Fitting a minibinder to the sheet of a DUF3558 domain

How does a small protein hold on to a surface that is part greasy and part charged? That was the problem posed by our target, a DUF3558 domain-containing protein from Dactylosporangium. Its site lay mostly across β-strands, with aromatic rings set among acidic and basic side chains. Covering a ring sheds ordered water, but covering a charge costs energy unless a partner is supplied.

Here is the target: MTLRTAVLSASVLLALAGCGDDPSGQAQQAETKRNGGLYDAVDVCGLATDDQLKAALGEAPGTKERRDTDSLKACAVDGASGDFYLFMVLVRPSMGAAQQVAYDKNAAKDAKSIDATTFSSVSDGEAHVETANGELVVRVSLVYYQDGGSITDGPAVVGRLHTLLGAITRKT

And here is the starting binder, 64 residues long: MEELAKEAAKEFNEKFGEGVEEVEAEAEILKENKDFIFFYLIINGKDVWIFYNKKTKKFFFKKV

The two are predicted to dock like this:
Amino acid sequence: MTLRTAVLSASVLLALAGCGDDPSGQAQQAETKRNGGLYDAVDVCGLATDDQLKAALGEAPGTKERRDTDSLKACAVDGASGDFYLFMVLVRPSMGAAQQVAYDKNAAKDAKSIDATTFSSVSDGEAHVETANGELVVRVSLVYYQDGGSITDGPAVVGRLHTLLGAITRKT
Amino acid sequence: MEELAKEAAKEFNEKFGEGVEEVEAEAEILKENKDFIFFYLIINGKDVWIFYNKKTKKFFFKKV
């Protein structure tokens, strides 16, 4: 009878995964990924191929508008239809990258976790995915900016943006 | 461009309920055509990308 209790006690010790199981080696390596220096050299508009941009936009990419600051680099890519802008953003946050993503998630409307460091949100005119990648935050958004328009099929759009987000994180 | 930037900041404050305490003095135009002006401002330390519809006189805000 106490054998089940002993197994549950072992499960309680395994439930120390938050306390005693040591994924910290892998989590430590993820938290110590030192990619902040990459920020200074990167061209965010160059982090995706035109094929990757097309896949995310759902149409051929047009012109690209770039803005770089000390803590944020953005590339806005016009869609060929003139209805959409795709944003790729790289942030070097003053707080930790994971902490910044958690803050952003709590501020976002109807945010949904994709995984431990990644969330999505869909509002009327915007779909957004965001992740922590080492010391940096990566954001990908699709904006429908025509009056009276909205993002249709939010889950499908999120899927496309998440794919682009993954491509960007592999290069940073 | 200064008057459009002031109008955008006023509408931003009205729409989002945040006090507009700090705006960059000069807006930067990113793209302009006959239908739209795309520019940005820094509002309260945050980059805000702004799409202005020249026909309807309406602003769309993207907080980056």
């Amino acid at each position: 009878m106490t054998l089940r209790t002993a197994v549950l006690s072992a499960s309680v010790l395994l439930a120390l995964a938050g306390c005693g199981d040591d994924p910290s080696g892998q989590a430590q390596q993820a938290e110590t990924k030192r990619n902040g220096g990459l920020y200074d050299a990167v061209d965010v508009c160059g982090l995706a191929t035109d094929d990757q941009l097309k896949a995310a936009l759902g149409e051929a990419p047009g012109t690209k508008e770039r803005r770089d600051t000390d803590s944020l680099k953005a590339c806005a890519v016009d869609g060929a239809s003139g209805d959409f802008y795709l944003f790729m953003v790289l942030v070097r946050p003053s707080m930790g990258a994971a902490q910044q993503v958690a803050y952003d998630k709590n501020a976002a409307k109807d945010a949904k976790s994709i995984d431990a460091t990644t969330f999505s949100s869909v509002s009327d005119g915007e779909a957004h995915v965001e992740t922590a990648n080492g010391e940096l935050v990566v954001r990908v958004s699709l904006v429908y900016y025509q009056d009276g328009g909205s993002i249709t099929d939010g889950p499908a759009v999120v899927g496309r943006l998440h794919t682009l987000l993954g491509a960007i994180t592999r290069k940073t | 461009m200064e008057e459009l930037a002031k109008e955008a900041a006023k509408e931003f404050n009205e729409k989002f309920g945040e006090g507009v305490e700090e705006v960059e003095a000069e807006a930067e135009i990113l793209k302009e055509n006959k239908d739209f002006i795309f520019f940005y401002l820094i509002i309260n330390g945050k980059d805000v990308w702004i799409f202005y519809n020249k026909k309807t006189k309406k602003f769309f805000f993207k907080k980056v």

Every structure you will meet was a computer model, and every binding outcome a prediction drawn from it, with nothing measured.

At the start, the binder's F36, F38, W49 and F51 lay over the target's A74, A76, Y85, F87 and Y145, with polar contacts around them. A script chose substitutions in the binder, and each step was compared with the best design so far, the baseline.

We begin with W49M and F60N, for which the prediction was poorer binding. Binder W49 had covered target R67, A74, A76 and F87, while F60 had rested on the loop from Y145 to D147. The variant could not be placed reliably, so the loss of aromatic surface was only a plausible cause.

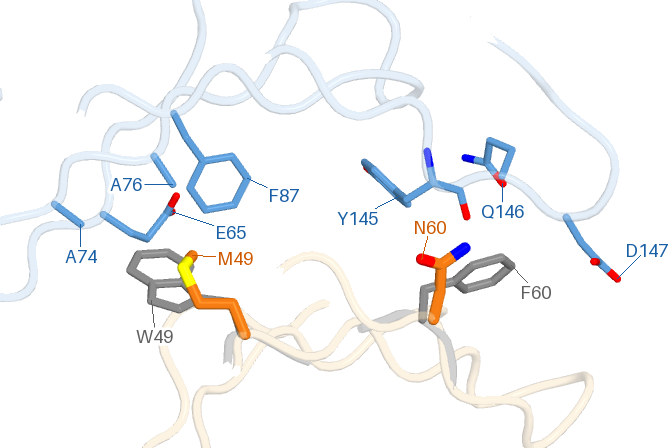
W49M and F60N, laid onto the earlier pose near target F87 and Y145, with old side chains gray, new ones orange and target residues blue. These views use one predicted model apiece and draw its polar contacts as dashes; the text follows the consensus of the predictions, so the two can differ.

In step two, G17M, K46E and W49F boosted predicted binding. Of these binder positions, only 49 touched the target steadily. Its smaller ring gave up A76 but kept R67, A74 and F87, and perhaps fitted more comfortably, though the other substitutions may have contributed. All three entered the baseline.

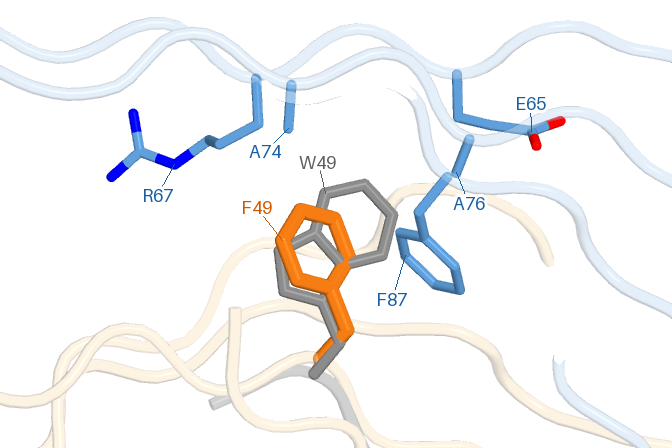
W49F beside target R67, A74, A76 and F87.

The takeaway for D47N with K58Y was that modelled binding held roughly steady. Binder residue 47 only grazed target T69 and L72 either way. Tyrosine at 58 still leaned on target D147 but gave up the salt bridge, which therefore seemed dispensable. The baseline stayed.

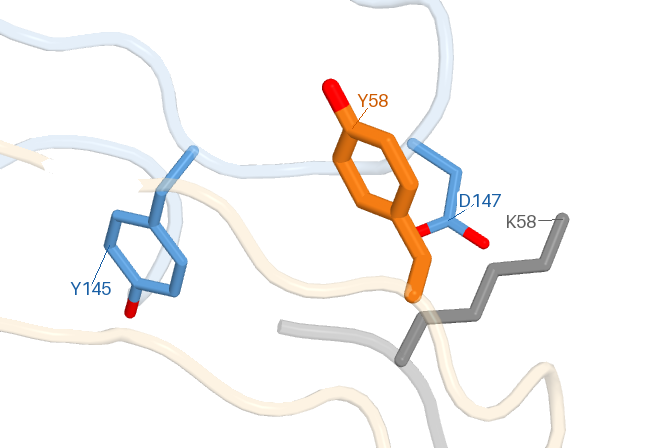
K58Y beside target Y145 and D147.

For the Y40Q and F51M variant, predicted binding deteriorated sharply. Binder Y40 had lain against target R67, and F51 against Y85, F87 and Y145. No dependable complex emerged, possibly because flexible chains replaced the flat faces that suit arginine and aromatic neighbors.

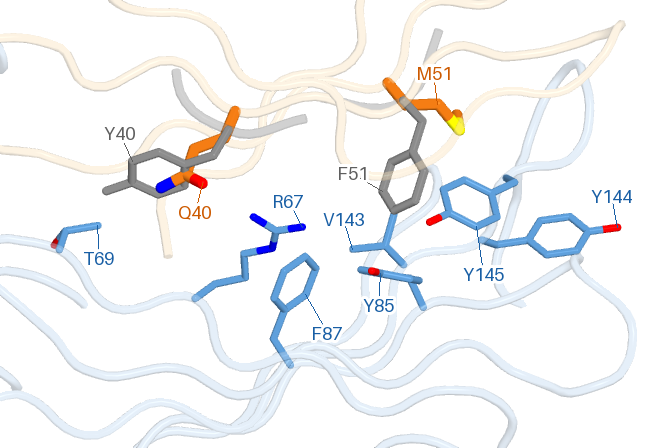
Y40Q and F51M with target R67, Y85, F87 and Y145.

With F60K and V64A, the complex was expected to be much more stable. Binder F60, by then against target V143, Y144 and Y145, became a lysine that hydrogen-bonded to the backbone of D124. Alanine at 64 let go of target F87 and V89 but kept L72 and a backbone hydrogen bond to R139.

Nearby, binder N53 and T56 reached target D147 as K58 lost its salt bridge, and binder F36 picked up Y85. Less bulk may have let this edge settle, though neither substitution was tested alone. Both joined the baseline.

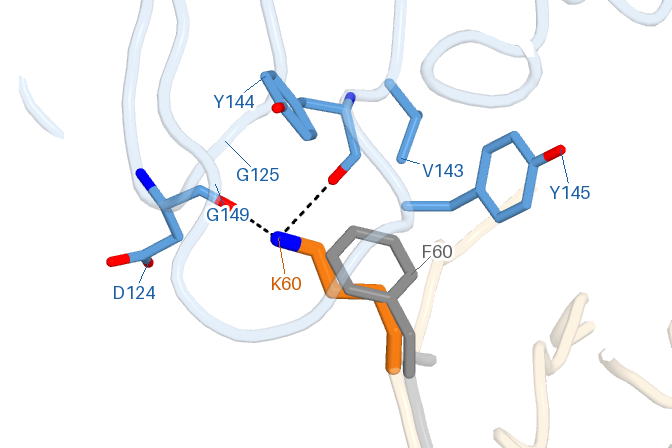
F60K near target D124, V143, Y144 and Y145.

F16H with F36H appeared detrimental to predicted binding. Position 16, in the binder's helix, made no lasting target contact. Phenylalanine at 36 had spanned target Y85 and Y145, whereas the smaller, more polar histidine reached only Y145.

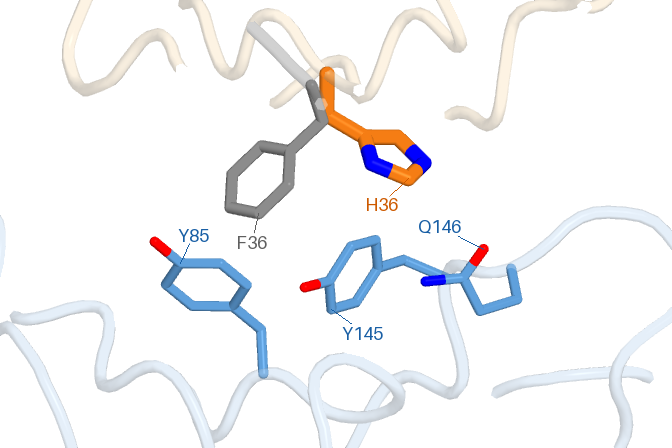
F36H beside target Y85, Y145 and Q146.

Modelling E28H with F36H suggested poorer binding. Binder residue 28 traded its salt bridge with target R67 for a hydrogen bond, and H36 again lost Y85. That recurring loss cast suspicion on position 36.

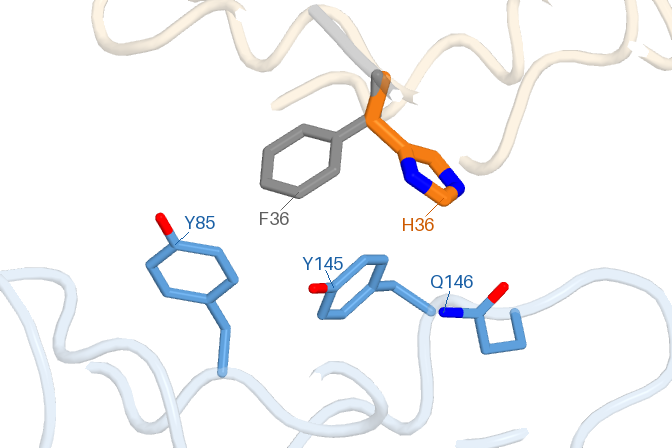
F36H, from the variant with E28H, near target Y85 and Y145.

In this binder, E28H with K62H did little to alter computed binding. H28 lost hold of target R67, but binder D47 formed a salt bridge there, perhaps compensating. Binder K62 had lain across target F87 and V143, paired with E126 and hydrogen-bonded to S141. Histidine dropped S141 but kept the packing and a hydrogen bond to E126. Neither substitution was carried forward.

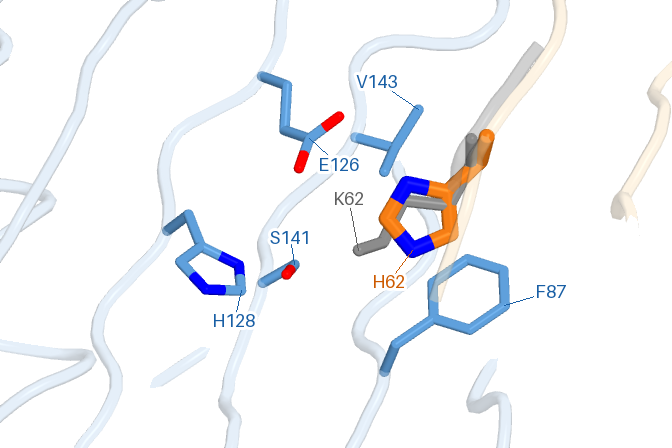
K62H among target F87, E126, S141 and V143.

For N13S, Y40F and K63I, the message was essentially steady predicted binding. Binder positions 13 and 63 had no persistent target contacts. F40 rested on target R67 as tyrosine had, so the hydroxyl seemed unnecessary here. The baseline was retained.

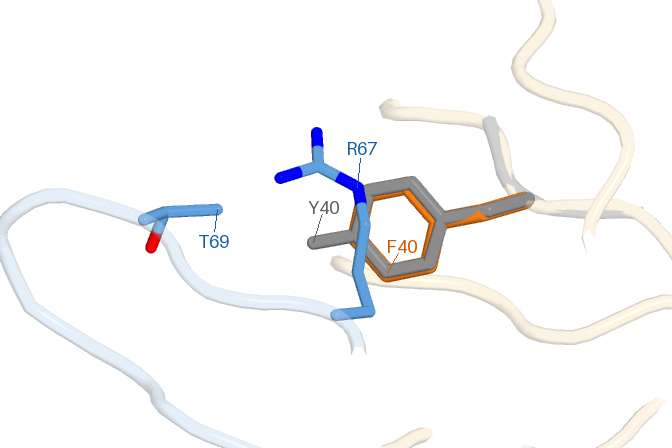
Y40F beside target R67 and T69.

For the variant with D47Y, F51I and K62G, binding probably deteriorated a great deal. The binder took a different pose, with residue 47 leaving target L72 for S71 and V91. I51 lost target Y85 and F87, and G62 merely brushed E126. Stripping two side chains from around F87 may have unseated it.

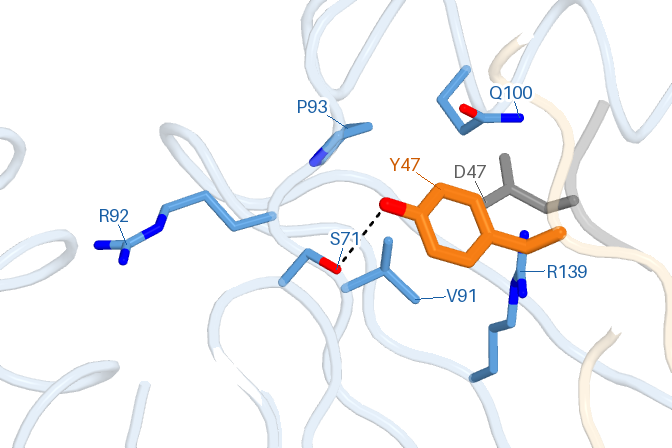
D47Y near target S71 and V91, with the old binder laid onto the new pose.

Once the binder acquired Y40D and K62N, the complex was predicted to be far less stable, and its arrangement was uncertain. Aspartate offered target R67 a charge but no ring, and asparagine was probably too short to copy lysine's reach across target F87 to E126.

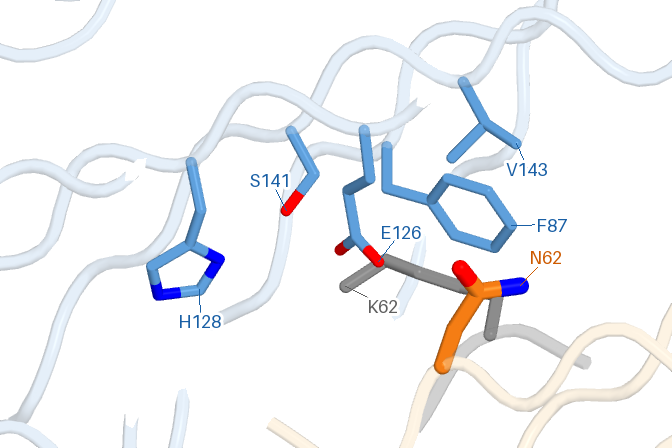
K62N with target F87, E126, S141 and V143.

V20E with K62H appeared largely inconsequential for modelled binding. Binder loop position 20 stayed clear of the target. H62 again touched target F87 and V143 and hydrogen-bonded to E126, suggesting that this could stand in for the salt bridge. The baseline did not change.

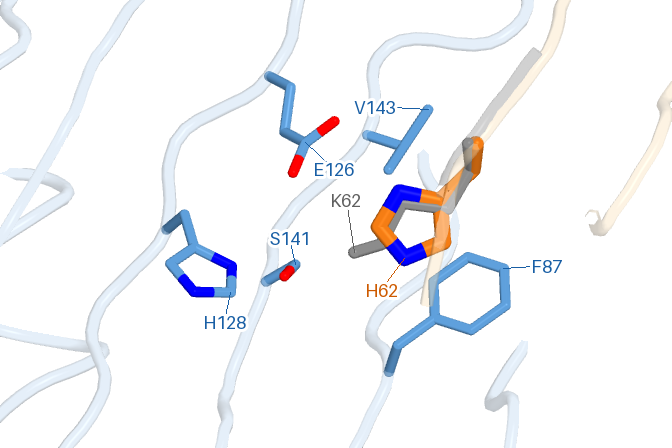
K62H, from the variant with V20E, near target F87, E126 and V143.

The calculation for L30Q with K62E pointed to much poorer binding, with no trustworthy placement. Binder L30 had leaned on target E65. Glutamate at 62 would have faced the target's own E126, making charge repulsion a reasonable guess.

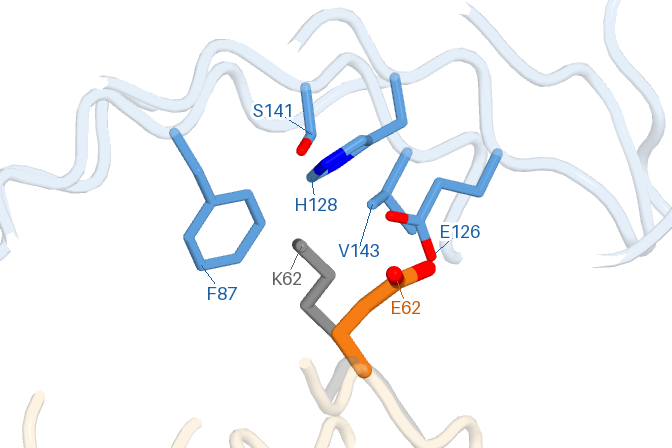
K62E, laid onto the earlier pose, near target F87, E126 and S141.

Together, F16H, F36H and F38L reduced predicted binding. Binder H16 remained out of contact, while H36 this time both touched and hydrogen-bonded to target Y85 and Y145. But binder F38 had covered A76, Y85 and F87, and leucine kept only Y85. The new hydrogen bonds apparently did not offset the loss of aromatic side chains.

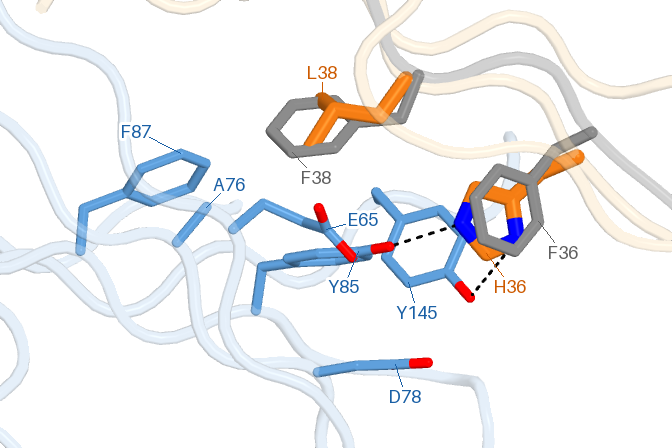
F36H and F38L with target A76, Y85, F87 and Y145.

The takeaway for F38H with K62Y was a steep fall in predicted binding. No convincing complex remained to inspect. Histidine would have brought polarity to the greasy patch at target A76 and F87, while tyrosine would have put a bulky, uncharged ring beside E126.

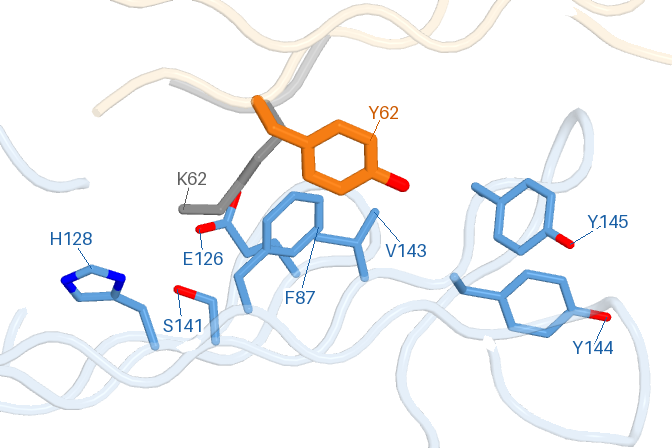
K62Y, laid onto the earlier pose, near target F87, E126 and V143.

For E28H, F36H and Y40F, binding probably deteriorated severely. Binder H28 lost the salt bridge and hardly reached target R67, F40 stayed against it, and H36 lost Y85. This fared worse than the same pair without Y40F, so the hydroxyl may have mattered in an already weakened interface. The contacts did not fully explain it.

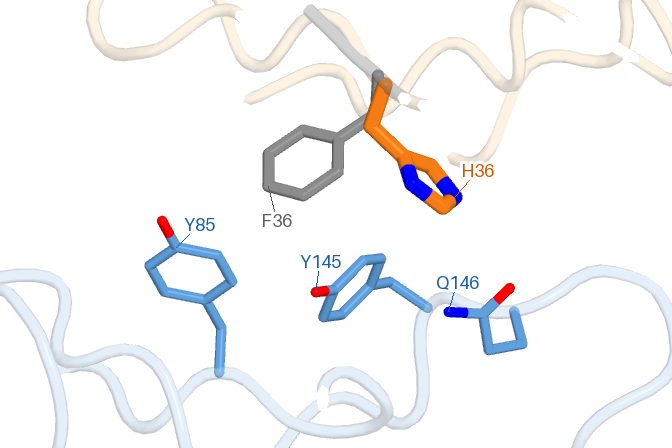
F36H, from the variant with E28H and Y40F, near target Y85 and Y145.

With Y40K and F51L, the complex was expected to be far less stable, and the binder found no reliable position. Lysine would have set a positive charge against target R67, and leucine presumably covered Y85, F87 and Y145 less well than a ring.

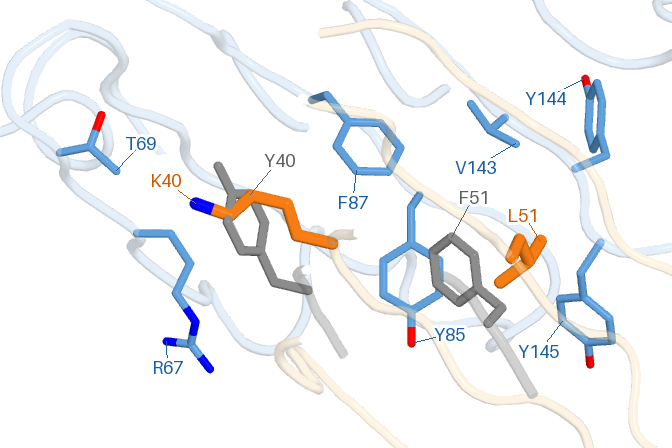
Y40K and F51L with target R67, Y85, F87 and Y145.

L30K with K31Y appeared strongly detrimental to predicted binding. Binder K30 kept target E65 and added a hydrogen bond to the backbone of R66. But Y31 lost lysine's hydrogen bond to target T63 and its salt bridge with D78, which likely outweighed that gain. Binder F36 also slipped off Y85.

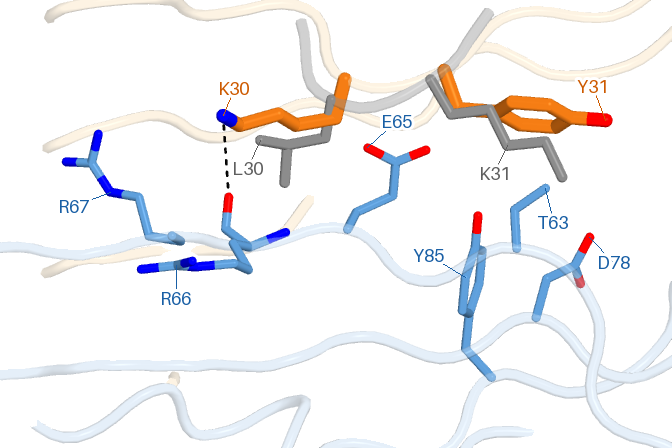
L30K and K31Y among target T63, E65, R66 and D78.

The best design overall was thus the baseline from step five, carrying G17M, K46E, W49F, F60K and V64A. Its interface was modelled with confidence, and it was predicted to bind far better than the start.

Here is its sequence: MEELAKEAAKEFNEKFMEGVEEVEAEAEILKENKDFIFFYLIINGEDVFIFYNKKTKKFKFKKA

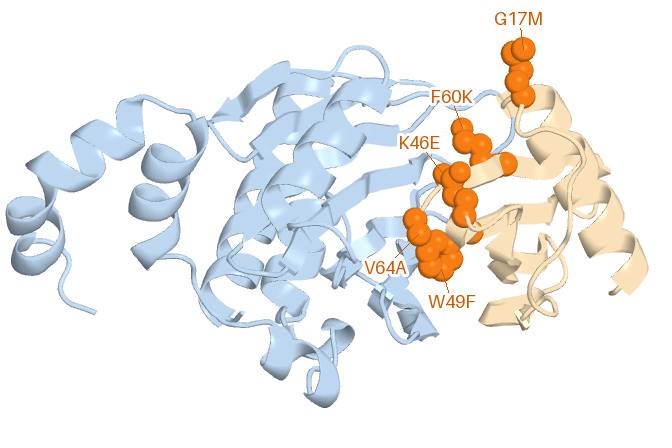
The whole final complex, with the target pale blue, the binder pale orange and side chains that differ from the start as orange spheres.

So what did this target want? With the caution that substitutions always came in groups, the predictions favored an aromatic center: phenylalanines at binder 36, 38, 49 and 51 over target Y85, F87 and Y145, and a ring at 40, most safely tyrosine, against R67.

Around that center they favored matched polar partners: binder K31 for target T63 and D78, and lysine or histidine at 62 to cross F87 and reach E126. An acid near R67, usually binder E28, may have helped. At the edge, they favored lysine at 60, reaching the target's D124 backbone, together with a small residue at 64.

They disfavored variants that replaced the central phenylalanines with histidine or aliphatic chains, removed the ring at 40, gave up K31, or put a short, acidic or tyrosine residue at 62.